Designing a minibinder for YbaB

The binder covers a largely helical, hydrophobic surface on the DNA-binding protein YbaB from Actinoallomurus bryophytorum, taking in the first helix and a long stretch of the second half of the chain. Nothing here is measured: every structure and binding outcome is a computed prediction.

Target sequence: MERSVEQAAGMMRPLQEAMDRFAEITGEGEGADGLIHAAVEASGRVKAVTFNPRIKRLDEKALAGEIVAAVQAAQKDAANKRQEMLTEAIGDSIPFAKNFGVDKALEQIQQIEESFSRSMKQHVEELERIQRTFE

Starting binder, 92 residues: SDDDEEIEKLVRELIKLLKKLARMIKGGESPIAVFKVQKAALRVIKKILKKSKKSGKKLSKSLQSALAYAIPAIASGDPDMVEMAAKILEFV

The two are predicted to dock like this:
Amino acid sequence: MERSVEQAAGMMRPLQEAMDRFAEITGEGEGADGLIHAAVEASGRVKAVTFNPRIKRLDEKALAGEIVAAVQAAQKDAANKRQEMLTEAIGDSIPFAKNFGVDKALEQIQQIEESFSRSMKQHVEELERIQRTFE
Amino acid sequence: SDDDEEIEKLVRELIKLLKKLARMIKGGESPIAVFKVQKAALRVIKKILKKSKKSGKKLSKSLQSALAYAIPAIASGDPDMVEMAAKILEFV
Repeated sequence: MERSVEQAAGMMRPLQEAMDRFAEITGEGEGADGLIHAAVEASGRVKAVTFNPRIKRLDEKALAGEIVAAVQAAQKDAANKRQEMLTEAIGDSIPFAKNFGVDKALEQIQQIEESFSRSMKQHVEELERIQRTFE
Repeated sequence: SDDDEEIEKLVRELIKLLKKLARMIKGGESPIAVFKVQKAALRVIKKILKKSKKSGKKLSKSLQSALAYAIPAIASGDPDMVEMAAKILEFV
């Protein structure tokens, strides 16, 4: 528990830097075999859609579908970049995060809960001891 | 899916508890009051983990990383670490 807390405390600066850079993430996607390019902000909000002049060969329905595909690809790219940034910032700094396991995390929580219960029991016993000296 | 919606709801609940915990620590709330909110936050994390295990669906890597940080952050009682955990979860 103490080692995990110390490791997490050491991550505050790298995590702050990562969170500050989330706003700089841009997702990029293509449609119509590269004739359509879309860019989105980190949030998924569409930033730009651009066309190669050769796009004139598509009818309106095909064009609309390829624009949607390009935007959706850009949104997925932004989501992947957010995920990668967070995983890199945390995954190497907390040993079990690199090899995350549900059972290991549940065990860690159990150990923390047991430690808290012992600390609270000791605190209550100390307060009761003090109270008895004033009775 | 229903499982994904439940996990999203639990993550939103966790974020609320972490923000409350940080405010309570900064506000000098009693150790007993702080302990109760720490325990509540850990229970929500357990619900998320158990839901993932029961459904067989893996949590996203970003959520796994966020939870890996949040667990020791809650244990630390450091309001800045608790606030960081909440921020990370908001972007997951």

Each mutant is made from, and compared with, the best design so far, called the reference. Substitutions are always in the binder, and the residues they touch belong to the target.

1. The first mutant has phenylalanine in place of Ile71, alanine in place of Pro72, serine in place of Met81 and leucine in place of Phe91. Ile71 meets target Gln108 and Ile109, Pro72 and Met81 lie against the target's first helix, and Phe91 touches Met19 and Phe22. Is predicted binding stronger or weaker? Much weaker, so the reference stands. Phe71 adds Phe96 and Ile112, but Ala72 keeps only Ala8, and Ser81 hardly reaches the target. Thinner packing on the first helix may contribute, though no substitution is isolated.

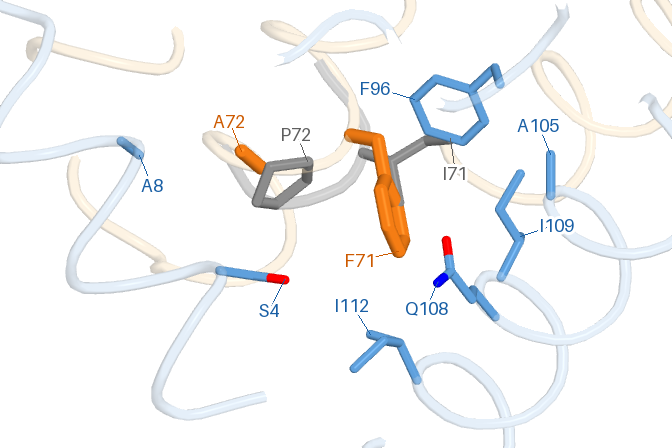
Phenylalanine in place of Ile71 and alanine in place of Pro72 near target Ala8, Phe96 and Ile109, with old side chains gray, new ones orange and target residues blue. In every panel, a dashed line is a polar contact in that particular model; a bond that most other predictions lack is treated as absent in the text.

2. Tryptophan goes in place of Phe35, methionine in place of Lys50, arginine in place of Ala66 and glycine in place of Ala68. Phe35 touches target Phe116 and Met120, Lys50 meets Leu106, Ala66 grazes Ile90, and Ala68 sits against Phe96, Ala97 and Phe100. Does this set improve predicted binding, or is it a liability? Neither; it is neutral and is dropped. Trp35 spreads to Ser119 and His123, while Gly68 only brushes the two phenylalanines, so gain and loss may cancel.

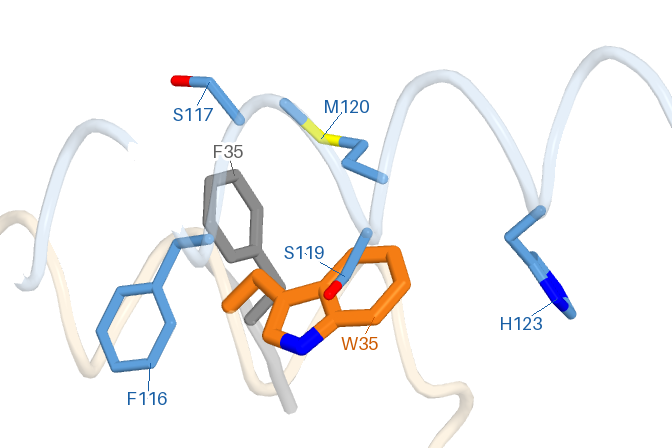
Tryptophan in place of Phe35, near target Phe116, Met120 and His123.

3. This mutant carries proline in place of Ala68, beside target Phe96, Ala97 and Phe100, and lysine in place of Phe91, beside Met19 and Phe22. Is it a predicted improvement over the reference? No, it is a large step backward. Pro68 loses Ala97, and Lys91 has no lasting contact. Proline lacks the amide hydrogen a helix needs and may distort binder helix 3, but the lysine could share the blame.

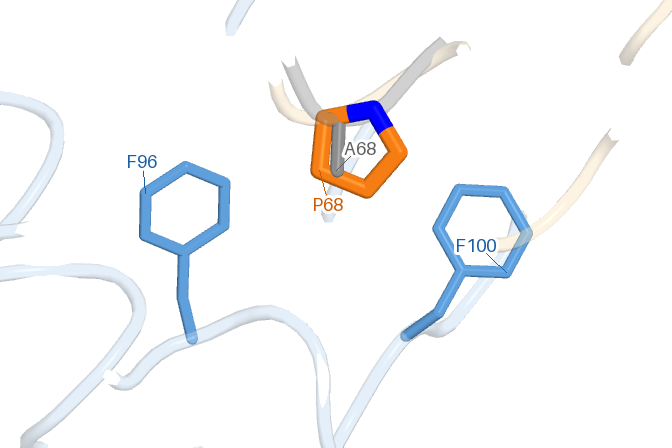
Proline in place of Ala68 near target Phe96 and Phe100, with the old binder laid onto the new pose.

4. In binder helix 2, phenylalanine goes in place of Leu49, which rests on target Phe100, Val102, Ala105 and Leu106, and glutamate in place of Lys53, which forms a salt bridge with Asp103. How would you describe the impact on predicted binding? Negligible, most likely, and neither is kept. Phe49 retains all but Leu106, while Glu53 brings like charges together. The salt bridge appears dispensable, or is offset by extra packing from binder Ile71 and Ile88.

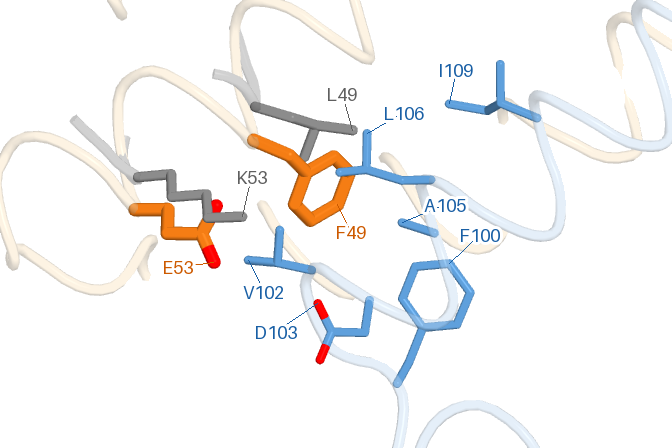
Phenylalanine in place of Leu49 and glutamate in place of Lys53, near target Phe100, Val102 and Asp103.

5. Phenylalanine in place of Leu49, on the same hydrophobic patch, now comes with leucine in place of Tyr69, which touches target Ala8, Met11 and Leu15. How is the computed favourability of binding affected? It goes down, and the mutant is dropped. Phe49 keeps all of leucine's partners, whereas Leu69 holds only Leu15. The shorter reach at 69 is the likelier cause.

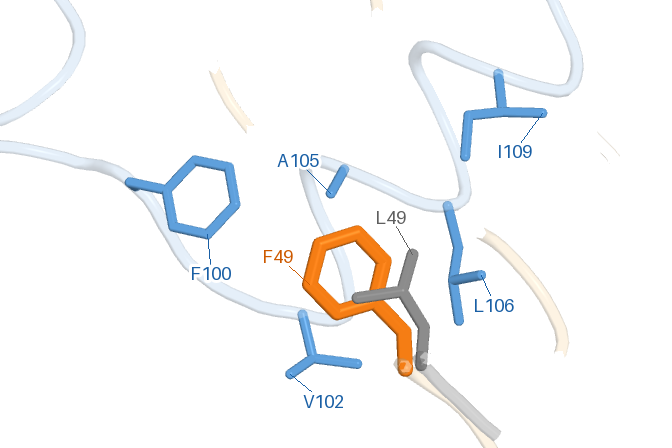
Phenylalanine in place of Leu49, near target Phe100, Val102 and Leu106.

6. Here tyrosine stands in place of Phe35, glutamine in place of Leu49, threonine in place of Ser62 and glycine in place of Phe91. The old residues touch, respectively, the target patches around Phe116, Phe100, Gln83 and Phe22. Stronger or weaker, as modelled? Far weaker, leaving the reference unchanged. No reliable binding arrangement emerges, so contacts cannot explain the result. Losing hydrophobic side chains at both 49 and 91 is one plausible reason.

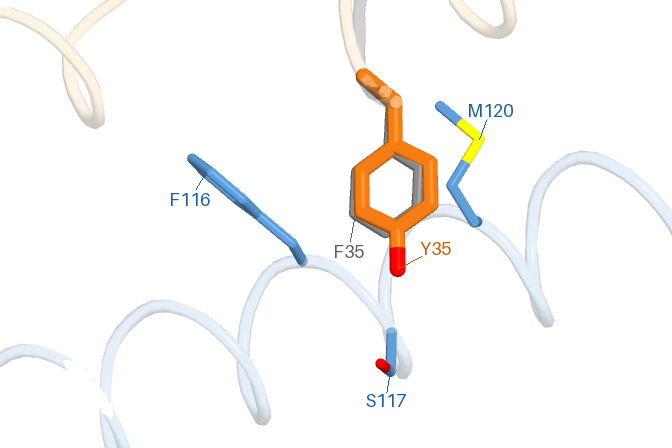
Tyrosine in place of Phe35 near target Phe116 and Met120, with the mutant laid onto the earlier design's pose.

7. Take phenylalanine in place of Ser62, which touches target Gln83, and lysine in place of Phe91, which touches Met19 and Phe22. Does the pair help predicted binding or hinder it? Neither, and it is set aside. Phe62 reaches Phe22, Arg82, Gln83 and Leu86, with a backbone hydrogen bond to Gln83, while Lys91 keeps only Phe22. The new ring may make up for the one removed.

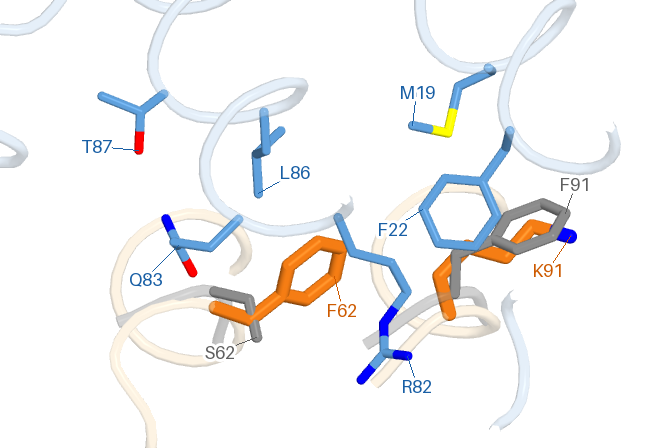
Phenylalanine in place of Ser62 and lysine in place of Phe91, near target Phe22, Gln83 and Leu86.

8. This mutant has leucine in place of Phe35, glutamate in place of Leu42, methionine in place of Lys61 and lysine in place of Asp80. Phe35 lies on target Phe116 and Met120, Leu42 on Ile109 and Lys61 on Gln83, while Asp80 grazes Met12. Is it expected to improve on the reference? No, it is on par and is not kept. Leu35 adds Ser119. Glu42 packs more widely but approaches the like-charged Glu113, perhaps cancelling any gain.

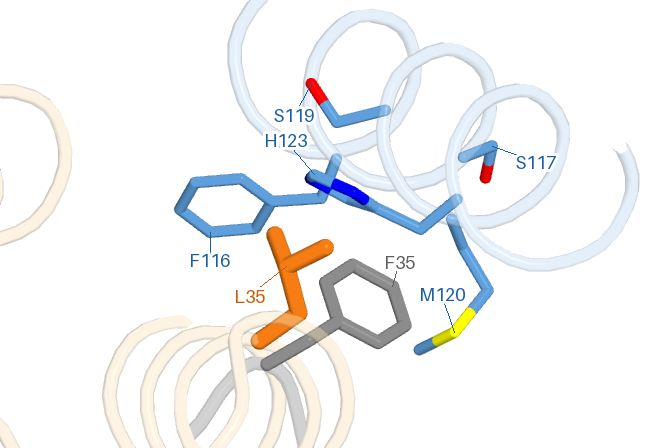
Leucine in place of Phe35, near target Phe116, Ser119 and Met120.

9. Methionine goes in place of Ile45, which touches target Ile109, and phenylalanine in place of Leu49, on the patch from Phe100 to Leu106. What is the impact on predicted binding? Probably negligible, so the reference stays. Met45 only skims Ile109, but Phe49 extends to it. This patch seems to accept either hydrophobic side chain at 49.

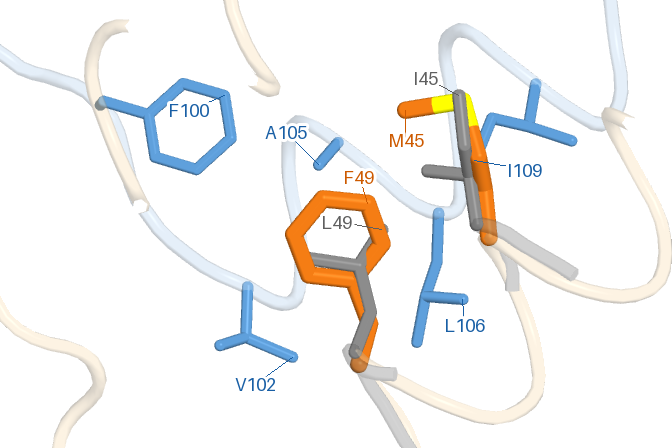
Methionine in place of Ile45 and phenylalanine in place of Leu49, near target Leu106 and Ile109.

10. Consider aspartate in place of Glu29, a loop residue with no regular target contact, and leucine in place of Phe91, next to target Met19 and Phe22. What happens to the computed favourability of binding? It is essentially unaffected, and neither is kept. Asp29 stays clear of the target. Leu91 holds both partners and adds a backbone hydrogen bond to Arg82, suggesting that this site needs no aromatic ring.

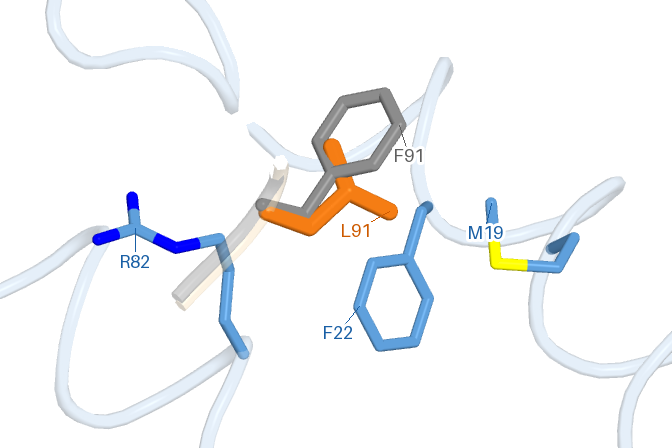
Leucine in place of Phe91, near target Met19, Phe22 and Arg82.

11. Leucine in place of Phe35, beside target Phe116 and Met120, is paired with aspartate in place of Ala75, beside Ile112. Is predicted binding stronger or weaker? Stronger, and this mutant becomes the reference. Leu35 adds Ser119, Asp75 adds Val5, and binder Lys39 and Ile74 settle against Phe116. Closer packing around Phe116 may help, but mutant 8 shows much the same with no net gain, so the contacts explain this only partly.

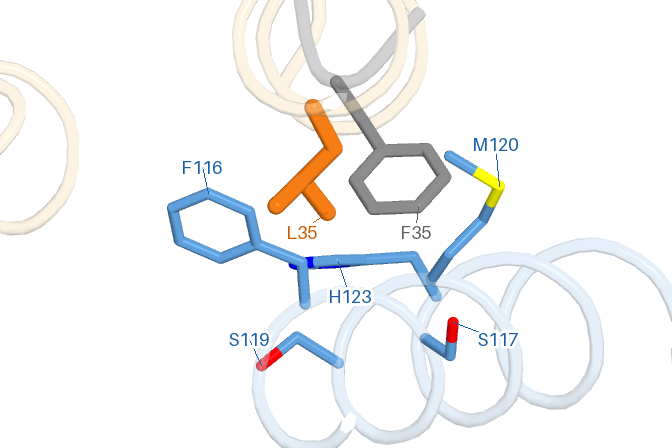
Leucine in place of Phe35, beside target Phe116, Ser119 and Met120.

12. Now tyrosine goes in place of Lys50, glutamate in place of Pro72, asparagine in place of Asp78 and threonine in place of Val92. Lys50 touches target Leu106, Pro72 meets Ser4, Val5, Ala8 and Phe96, Asp78 has no regular partner, and Val92 grazes Leu86. Is the set an asset or a liability? It improves predicted binding, and all four join the reference. Glu72 forms a salt bridge with Arg3 and a hydrogen bond with Gln108. Thr92 makes a backbone hydrogen bond with Gln83, and binder Tyr69 now bonds to the backbone of Met11. These polar links may explain the gain, which belongs to the whole set.

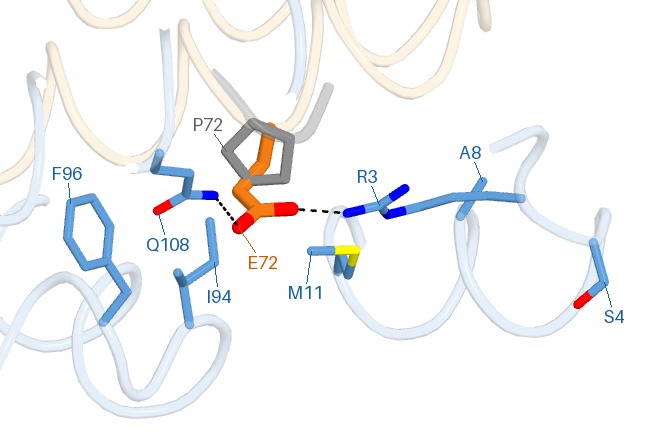
Glutamate in place of Pro72, near target Arg3, Ile94 and Gln108.

13. This mutant has asparagine in place of Asp75, against target Ile112, and isoleucine in place of Phe91, which now touches Met19, Phe22, Arg82 and Leu86 and makes a backbone hydrogen bond with Gln83. Is it a predicted improvement? No, it is a step backward and is dropped. Asn75 keeps Ile112, but Ile91 retains only Phe22, and binder Tyr69 loses its hydrogen bond. Isoleucine branches close to the backbone and may fit poorly, though the lost charge at 75 could also matter.

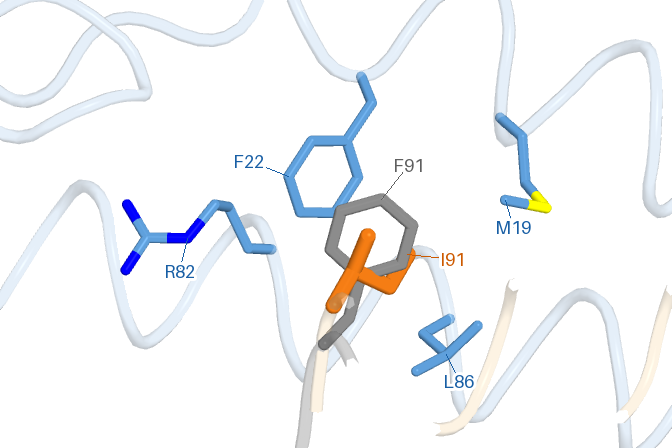
Isoleucine in place of Phe91, near target Met19, Phe22 and Leu86.

14. In binder helix 3, glutamate goes in place of Ser62, next to target Gln83, and in place of Ile71, next to Gln108 and Ile109. How would you describe the effect on predicted binding? Negative, most likely, so the reference holds. Glu62 gains a salt bridge with Arg82, but Glu71 lies against nonpolar Ala105 and Ile109, and binder Tyr69 loses its hydrogen bond. Placing a charge on that greasy surface may cost more than the bridge returns.

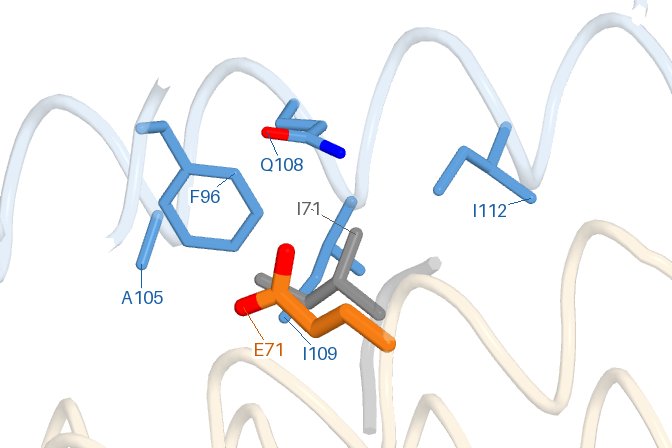
Glutamate in place of Ile71, near target Ala105, Gln108 and Ile109.

15. Methionine stands in place of Gln64, which touches target Phe100, and threonine in place of Ser65, which touches Thr87 and Ile90. How does the computed favourability of binding respond? It drops sharply, and neither is kept. Met64 adds Gly101 and Val102, but Thr65 loses Thr87. Binder Leu49 leaves Phe100, and the hydrogen bonds from Tyr69 and Phe91 vanish. Either substitution may crowd a close fit and shift the binder.

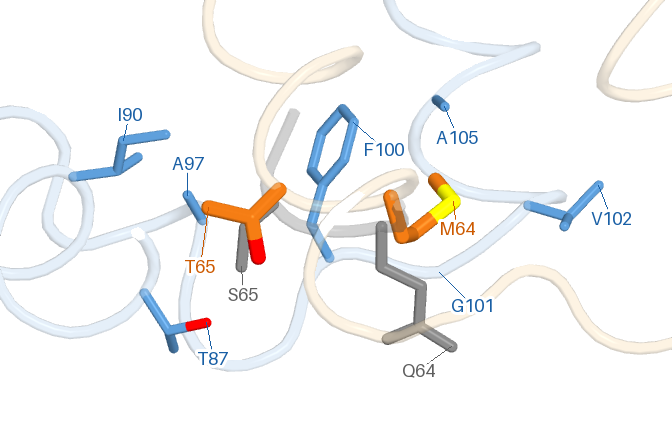
Methionine in place of Gln64 and threonine in place of Ser65, near target Thr87, Ile90 and Phe100.

16. Take asparagine in place of Leu35, which rests on target Phe116, Ser119 and Met120, and arginine in place of Tyr50, which rests on Leu106. Stronger or weaker, by prediction? Neither; about equal, and the reference remains. Asn35 keeps only Met120, and Arg50 hardly meets Leu106. Since the lost packing costs little, these positions probably carry little of the interface.

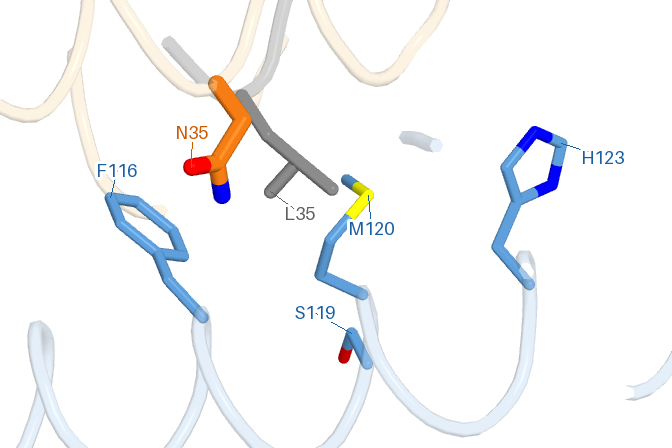
Asparagine in place of Leu35, near target Phe116 and Met120.

17. Glutamine goes in place of Leu35, on that same patch, and proline in place of Leu42, which touches target Ile109, Ile112 and Phe116. Does this improve modelled binding, or harm it? Neither; the pair is neutral and is dropped. Gln35 keeps Met120 and hydrogen-bonds to the backbone of Phe116, while Pro42 makes only glancing contacts. Such tolerance of a helix-breaking residue is surprising, and the contacts do not explain it.

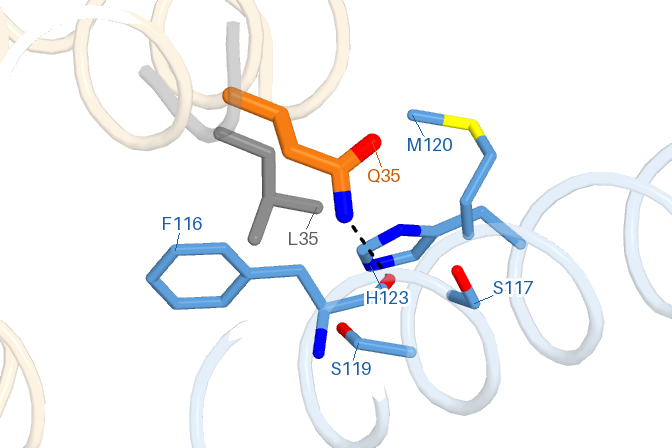
Glutamine in place of Leu35, near target Phe116 and Met120.

18. This mutant carries phenylalanine in place of Tyr69 and isoleucine in place of Met84. Tyr69 bonds to the backbone of target Met11 and touches Leu15, Ile90 and Ile94; Met84 touches Leu15 and Met19. Does it beat the reference in predicted binding? No, it falls behind. Phe69, lacking the hydroxyl, keeps only Leu15, and Ile84 trades Met19 for Met12. The echo of mutant 5 suggests that tyrosine matters, although neither mutant changes it alone.

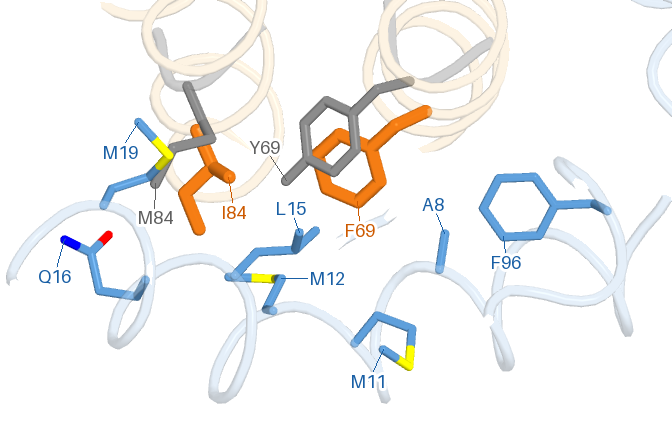
Phenylalanine in place of Tyr69 and isoleucine in place of Met84, near target Met11, Leu15 and Met19.

19. Phenylalanine goes in place of Ser62, beside target Gln83, and methionine in place of Phe91, which touches Met19, Phe22, Arg82 and Leu86. What is the impact on predicted binding? Positive, most likely, and both are kept. Phe62 packs against Gln83 and Leu86, while Met91 holds Phe22, Leu86 and the backbone hydrogen bond to Gln83. The ring and the flexible methionine may share this patch well, though neither is tested alone.

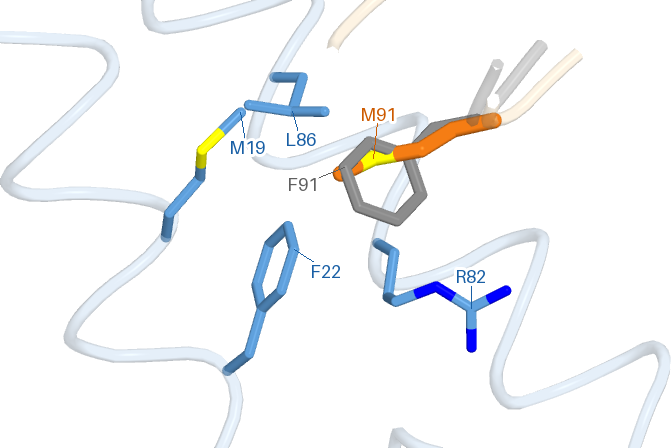
Methionine in place of Phe91, near target Phe22 and Leu86.

Mutant 19 is the best design overall, with a confidently modelled interface and far better predicted binding than the start. It carries forward Leu35, Tyr50, Phe62, Glu72, Asp75, Asn78, Met91 and Thr92.

Final binder: SDDDEEIEKLVRELIKLLKKLARMIKGGESPIAVLKVQKAALRVIKKILYKSKKSGKKLSKFLQSALAYAIEAIDSGNPDMVEMAAKILEMT

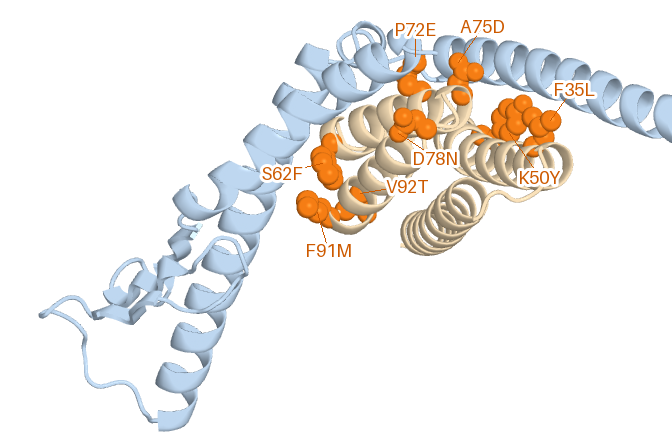
The final complex, with the target pale blue, the binder pale orange and side chains that differ from the start as orange spheres.

So what does this target want? The predictions favor broad hydrophobic coverage with a few well-placed polar groups, although every inference comes from combined substitutions. Binder helix 3 appears central: keep Gln64, small residues at 65 and 68, tyrosine at 69 for the backbone of target Met11, and isoleucine at 71 for target Ile109. Glutamate at 72, reaching target Gln108, and aspartate at 75 accompany gains. Binder methionines at 81 and 84 cover the target's first helix, Phe62 and Met91 share target Leu86, and leucine or phenylalanine at 49 suits the patch around target Phe100. Binder positions 35, 42, 50 and 53 seem more forgiving.

The predictions disfavor mutants that replace binder Tyr69, enlarge 64 and 65 together, or put proline at 68, a charge at 71 or isoleucine at 91. They also disfavor those that strip hydrophobic side chains from several patches at once.